# A minibinder against an HTH arsR-type domain-containing protein

The target was an HTH arsR-type domain-containing protein from Candidatus Lokiarchaeota archaeon.

Target sequence: MGFLKIMSNELLTHEKRVFNIVQEYLNKNRSFKFNEILPFIISRFKMASININVIGIEEILRNLVKKKIIVEGSKLSIDEILKNQKRKMIYDFILKNPAAYFYKLVKELKISNHVVVWHLNMLLKFNFIKKEKFENHNIYFDSNFDVKDSKFIYITSKEKSKKIIEYLKNYDFGISKSQLSKELKIHPNTISKYLKLFEQFNIIIKKKVSKRIIYFLNDDYFEKSFHT

Starting binder sequence: DRVADEADEKLVQLRQIARELAAFLRSGGGSRRETRAASRRFSRRFQALAAQFRRLRRSLPLYERLVRFVVLRSIVRQFRALLRRARR

Structure prediction before any mutation:
């Protein structure tokens, strides 16, 4: 507890030092392996007369690898990934267009399939983005999205989802499934499918009024988007 | 839409500020005082830009506001985590 806090402050300083040593190593070497670079790092700490044991250095290096700040077998570190203009363009597109699928990237950015695949793999490897598979499509998101946000964005990005959400916004007193199907001219089975998903992700609320089920937008989501 | 494009540019810039703070923490040799001073400068830039973004977002249709709210939430979460690391 107190010991861990003290170690945390020292670990941050040493984490910076380890990262810089790895960058130095990668200037002269095409890649690193954990067991090969560890003695190099230990030597640099000894040369600087820095008081940290081998177990501490190993833990720092392991943490940098776990966080994908550095990747075994790669000549690059996280700081160099977005220096490539095409890769930055792809990353920025995914940030601005969450739930981007592969063919949208190719079409909108006018970059060949093989080049897009290459840069997506680098972004995935260094944890700038993550990939989810929905309905036979690979869907890309910024890595800081949690699973609920990823699914929420995917579900709500569909044109029929947009129509249903916009229509529900106009009905403060709520609307039944059959009325929603009729007004939007969308098959009842399709409406039911979307309403089930929306309820599952707390996008809507349902209430039983007499013997009918009435649907409303969940204000918690939309209050935050309107007022904050 | 011109407003939506400008809002999206602000989101890219906000993510860039977060990336700059992360890079500073990884490779900067600054003292604890220097790190805290840098963190305050990053935070001021972030807050000013977030305010500009929120003003642009308010003029967008419901769905577009909602999507961009989720994106901003992701960026804010990352930035706040970086600020906590900087203060240790």
């Amino acid at each position: 507890m107190g010991f861990l806090k003290i170690m945390s402050n020292e670990l941050l300083t040493h984490e910076k030092r380890v990262f810089n040593i790895v960058q130095e190593y990668l200037n002269k070497n095409r890649s690193f392996k954990f067991n090969e670079i560890l003695p190099f790092i230990i030597s640099r700490f000894k040369m600087a007369s820095i008081n940290i044991n081998v177990i501490g250095i190993e833990e720092i290096l392991r943490n940098l690898v776990k966080k994908k700040i550095i990747v075994e077998g790669s000549k690059l570190s996280i700081d160099e990934i977005l220096k490539n203009q095409k890769r930055k363009m792809i990353y920025d597109f995914i940030l601005k267009n969450p739930a981007a699928y592969f063919y949208k990237l190719v079409k909108e950015l006018k970059i060949s399939n093989h080049v897009v695949v290459w840069h997506l793999n680098m972004l995935l490897k260094f944890n700038f983005i993550k990939k989810e598979k929905f309905e036979n499509h690979n869907i890309y998101f910024d890595s800081n999205f949690d699973v609920k946000d990823s699914k929420f964005i995917y579900i709500t990005s569909k044109e029929k989802s947009k129509k249903i959400i916009e229509y529900l916004k106009n009905y403060d007193f709520g609307i039944s499934k059959s009325q929603l199907s009729k007004e939007l001219k969308i098959h009842p089975n399709t409406i039911s499918k979307y309403l089930k998903l929306f309820e599952q992700f707390n996008i809507i609320i349902k209430k039983k009024v007499s013997k009918r089920i009435i649907y409303f937008l969940n204000d918690d989501y939309f209050e935050k988007s309107f007022h904050t | 839409d011109r407003v939506a494009d400008e809002a999206d540019e602000k989101l890219v810039q906000l993510r860039q500020i977060a990336r700059e703070l992360a890079a500073f923490l990884r490779s900067g040799g600054g003292s604890r005082r220097e790190t805290r001073a840098a963190s305050r400068r990053f935070s001021r830039r972030f807050q000013a830009l977030a305010a500009q973004f929120r003003r642009l977002r308010r003029s967008l249709p419901l769905y577009e506001r909602l999507v961009r709210f989720v994106v901003l939430r992701s960026i804010v979460r990352q930035f706040r985590a970086l600020l906590r690391r900087a203060r240790r």

All structures and changes in binding described here were computed, and none was confirmed by measurement.

## Along the binder's third helix

The first trial combined V67F and F69S and was predicted to destabilize the complex severely. Binder V67 had rested against target P98, whereas the larger F67 also reached target K96, N97 and I153. Binder S69 still touched target S225, as the aromatic ring had. In helix 1, binder V12 lost target D92 and K96. Crowding at 67 or lost hydrophobic surface at 69 could have been responsible. The starting design remained the baseline.

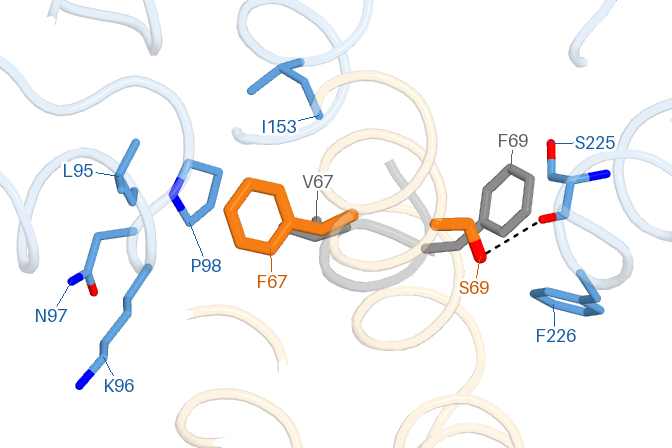
V67F and F69S near target K96, N97, P98, I153 and S225, with old side chains in gray, new ones in orange and target residues in blue. The close-ups each come from a single predicted structure, whose polar contacts are dashed; the text goes by what most predictions agree on, which may be fewer bonds.

With Q78W, also in helix 3, predicted affinity was essentially unchanged. The binder's tryptophan lay against target N144 just as the glutamine had, so the larger ring apparently fitted without finding a new partner. The replacement was not kept.

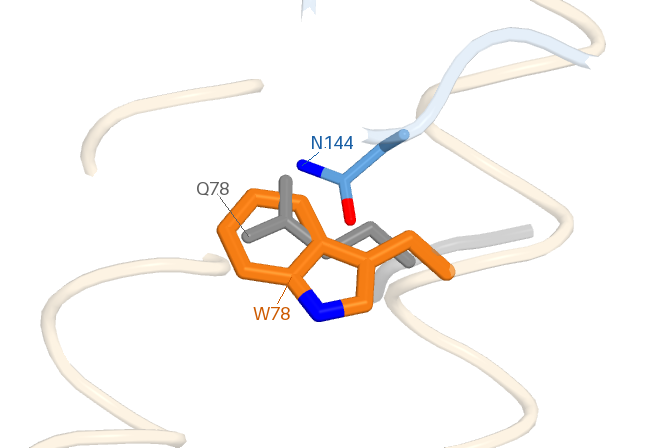
Q78W beside target N144.

R85L made the design less likely to bind, by the model. Near the end of helix 3, binder R85 had formed a salt bridge with target E15, despite lying close to the positively charged target K67. Leucine made no lasting contact. The salt bridge was probably worth more than any relief from repulsion, and the arginine stayed.

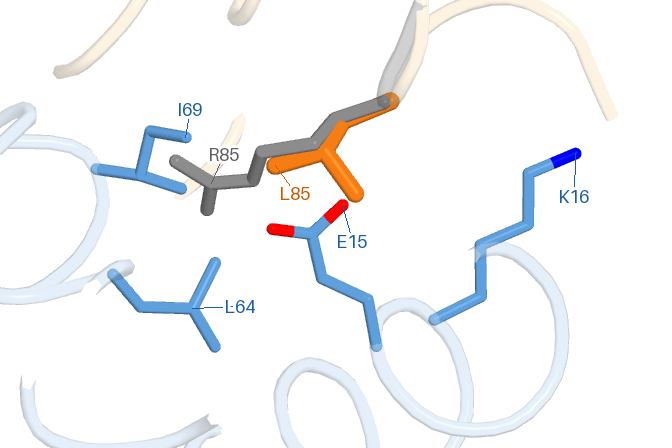
R85L with target E15, K16, L64 and I69, the old binder laid onto the new pose.

## The first helix and its neighbors

The next trial, A23L in helix 1, gave a much lower predicted affinity. Both the binder's alanine and its leucine only grazed target D79, but nearby binder R19 came away from target L82 and Y91. Extra bulk beside an acidic residue may have disturbed the seating of this helix. The baseline kept its alanine.

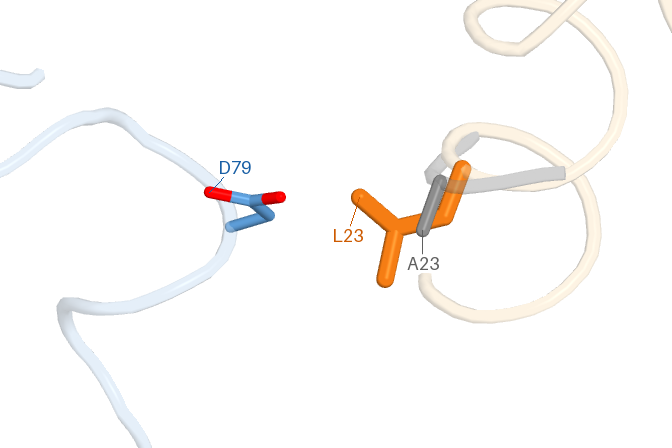
A23L beside target D79.

Together, D8S in helix 1 and I75L in helix 3 were predicted to destabilize the complex. Binder S8 still touched target K96 but lacked the aspartate's complementary charge. Binder L75 lost the isoleucine's faint contact with target L95, and binder V71 also left L95. Either weaker electrostatic attraction or looser hydrophobic packing could explain the result, and both replacements were dropped.

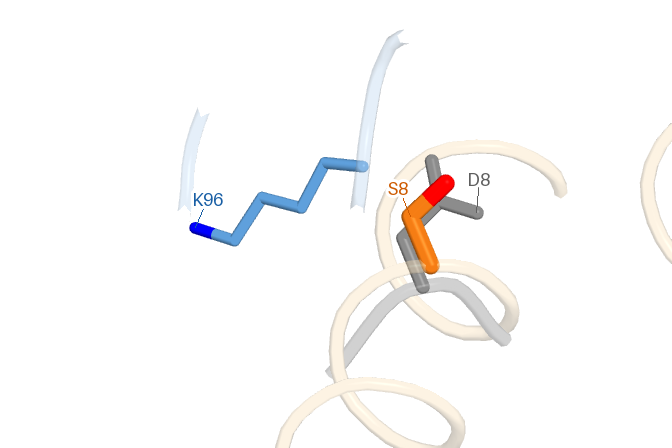
D8S beside target K96.

Pairing R26K with V67L left the design far less likely to bind, by the model. At the end of helix 1, binder R26 had lain against target F19, I69 and I78 while forming a salt bridge with target D79. Lysine preserved the charge but merely brushed I78, suggesting that arginine's reach and flat guanidinium group mattered. Binder L67 met target T156 instead of P98. The two effects could not be separated, and the baseline stood.

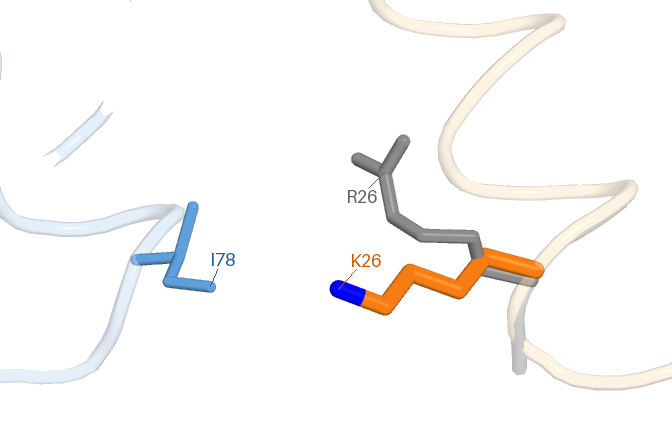
R26K near target I78, the old binder laid onto the new pose.

## The edges of the interface

Predicted affinity was lower with L25M in helix 1 and R58L in helix 2. Binder L25 and R58 had only skimmed target K16 and F226, respectively, and neither new side chain held a contact. Elsewhere, binder R26 lost target F19 and I69, and binder R85 lost its salt bridge to target E15. The cost may therefore have been indirect. Neither replacement was retained.

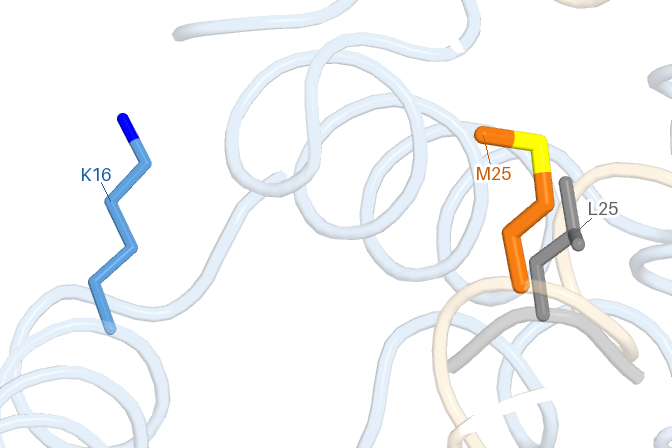
L25M near target K16.

R57A in helix 2 and Y63G in helix 3 were jointly predicted to stabilize the complex. Binder position 57 had no regular target partner before or after. Binder Y63 had touched target T156 and K162 and hydrogen-bonded to the T156 backbone, whereas G63 only grazed target I165 and E166.

Meanwhile, binder E64 gained a salt bridge to target K162, binder V71 reached target F145, and binder R73 reached target T228. Removing the ring may have let helix 3 settle differently, although neither replacement was tested alone. This design became the baseline.

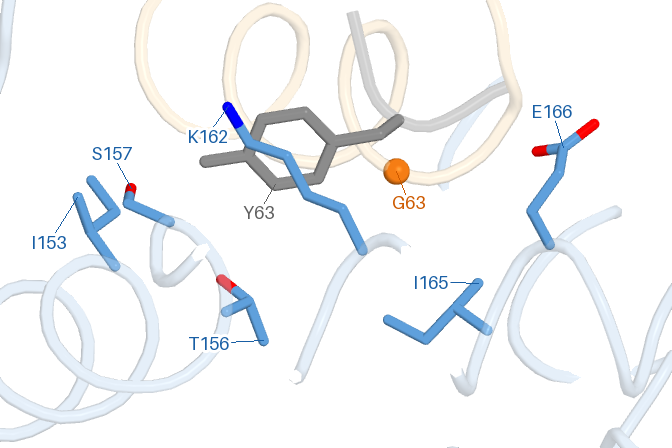
Y63G among target T156, K162, I165 and E166.

R88K, at the binder's C-terminus, had no appreciable effect on predicted affinity. The arginine had rested on target L12, while the lysine made only a glancing contact with target N9. That terminal contact seemed to contribute little, and the baseline was left alone.

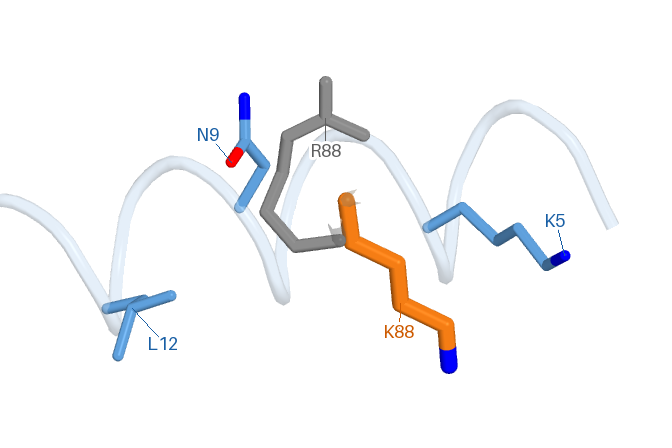
R88K near target K5, N9 and L12.

## The third helix and the loop before it

With P61S and V71A, the design was much less likely to bind, by the model, and no reliable binding arrangement emerged. In the baseline, binder P61 had sat in the loop before helix 3, scarcely touching target E166, while binder V71 had nestled against target L95, P98 and F145. Alanine would fill that hydrophobic patch poorly, and serine could loosen the loop, but these remained guesses without new contacts to inspect. The pair was discarded.

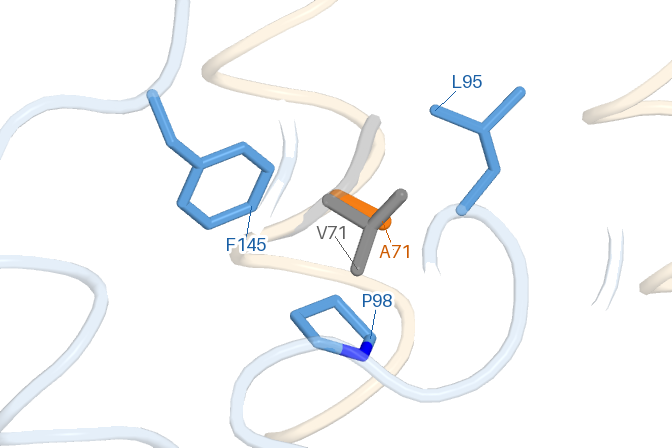
V71A with target L95, P98 and F145.

F69E was predicted to destabilize the complex. In this baseline binder F69 lay against target F226, and the glutamate stayed in contact with it. A carboxylate is a poor substitute for an aromatic partner and is costly to shield from water. A preference for hydrophobic surface here would also fit the earlier result involving F69S. Phenylalanine was retained.

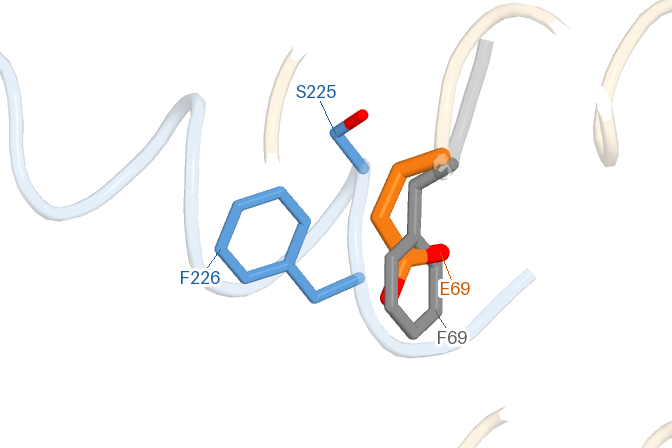
F69E beside target S225 and F226.

## Charged and aromatic sites on the first and third helices

Predicted affinity was far lower for R26V combined with R77E. Binder R26 had touched target F19 and I78 and paired with target D79, while binder R77, in helix 3, had paired with target D149. Neither new residue maintained a contact, and the binder shifted on the target. Valine was presumably too short and lacked the charge, while glutamate would be repelled by D149. Their separate costs were unknown, and both arginines stayed.

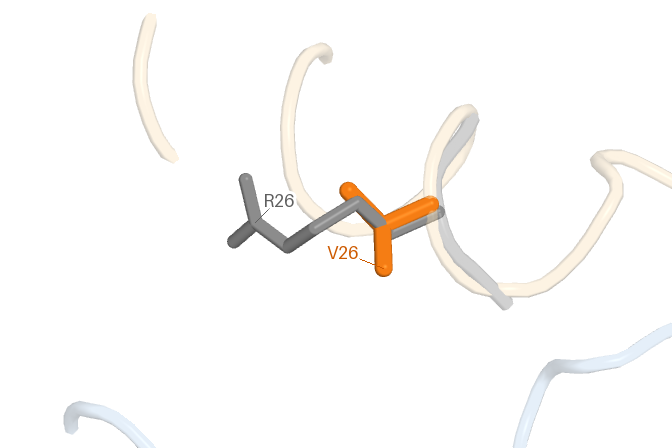
R26V, with the old binder laid onto the new pose and no target residue close enough to be drawn.

The trial of R26W with R88L was predicted to destabilize the complex greatly. Binder W26 lay against target L26 and I70, having given up the arginine's contacts with target F19, I78 and D79. Binder L88 left target L12 and just brushed target K16. The binder again shifted, and its V71 lost target L95. Hydrophobic bulk apparently could not stand in for arginine's mix of packing and charge, though R88L may have contributed. The baseline was unchanged.

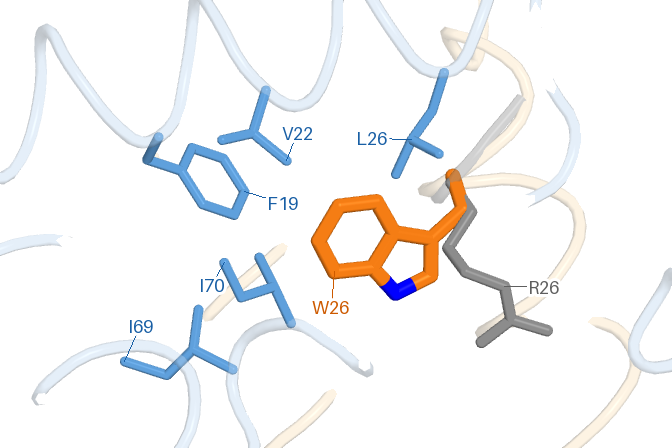
R26W among target F19, V22, L26, I69 and I70, the old binder laid onto the new pose.

R19Y, in helix 1, made the design more likely to bind, by the model. Binder R19 had lain against target L82 and Y91, but close to the like charge of target K88. Tyrosine kept the packing, extended it to target F128 and hydrogen-bonded to Y91, which also gained a hydrogen bond from binder R15. A neutral ring with a polar tip probably suited this aromatic patch better than a positive charge did. R19Y joined R57A and Y63G in the baseline.

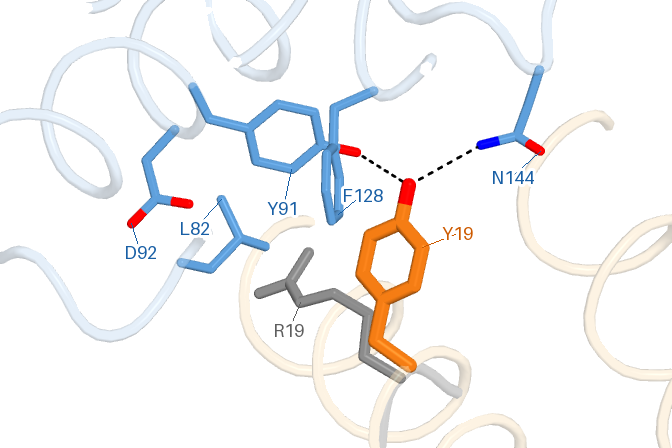
R19Y among target L82, Y91, D92, F128 and N144.

## Side chains on the second and third helices

R68Y, in helix 3, gave a sharply lower predicted affinity. Binder R68 had made no consistent contact with the target, yet the tyrosine variant could not be placed on the target with confidence. The contacts did not explain this result, and the replacement was dropped.

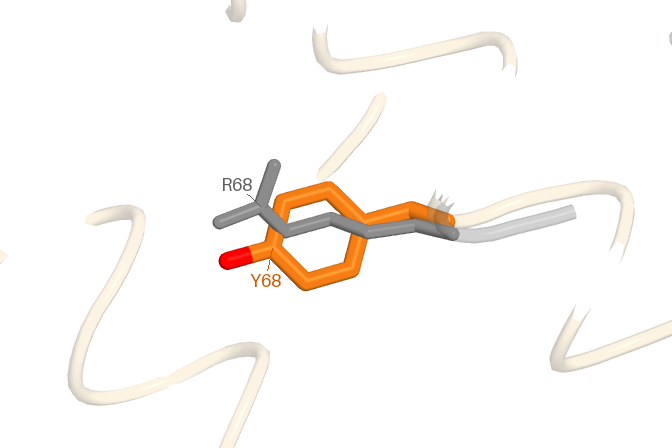
R68Y, with no target residue close enough to be drawn.

R54K, in helix 2, left the design about as likely to bind, by the model. The binder's lysine hydrogen-bonded to the backbone of target T228, as the arginine had, so either long, basic side chain seemed adequate. The baseline kept R54.

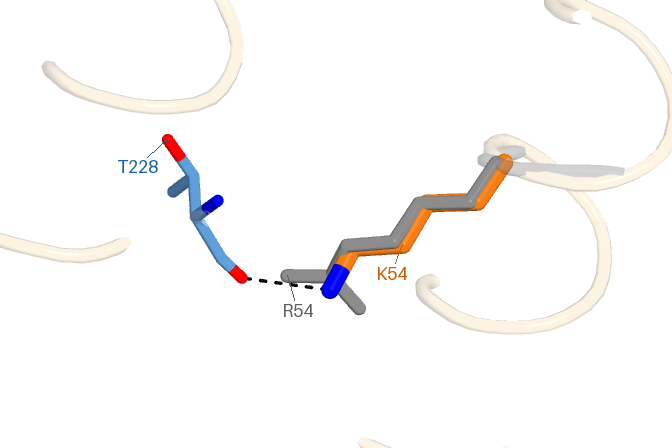
R54K beside target T228.

## The resulting complex

The best design carried R19Y, R57A and Y63G. Its predicted affinity was higher than that of the starting design, and its interface was modelled with confidence.

Final binder sequence: DRVADEADEKLVQLRQIAYELAAFLRSGGGSRRETRAASRRFSRRFQALAAQFRRLARSLPLGERLVRFVVLRSIVRQFRALLRRARR

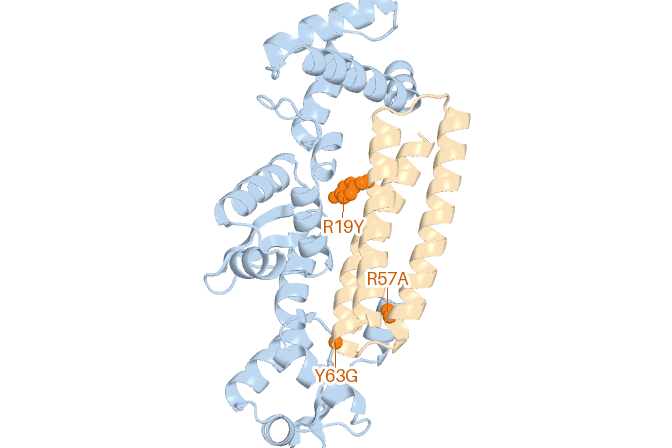
The whole final complex, with the target in pale blue, the binder in pale orange and side chains that differ from the start as orange spheres.

## What the target wants from a binder

On binder helix 1, the predictions favored tyrosine at 19 against target L82, Y91 and F128, a small residue at 23, and arginine at 26 to combine packing with a salt bridge to target D79. Every design that replaced R26 had much lower predicted affinity, although each carried a second replacement. Binder V12 and R15 also supported this side of the modelled interface.

On helix 3, the predictions favored a hydrophobic face, with binder V71 against target L95 and F145, and binder F69 against target F226. Binder L62, L66 and V70 extended that face but were never varied. Arginines at binder positions 77 and 85 matched target D149 and E15, with firmer evidence for 85. Glycine at 63 was favored in combination with alanine at 57, while 54 and 88 tolerated lysine and 78 tolerated tryptophan.

The predictions argued against leucine at binder position 23, glutamate at 69, tyrosine at 68 and removing the charge at 85. On the weaker evidence of paired replacements, they also argued against enlarging V67, shrinking V71 or placing a negative charge opposite target D149.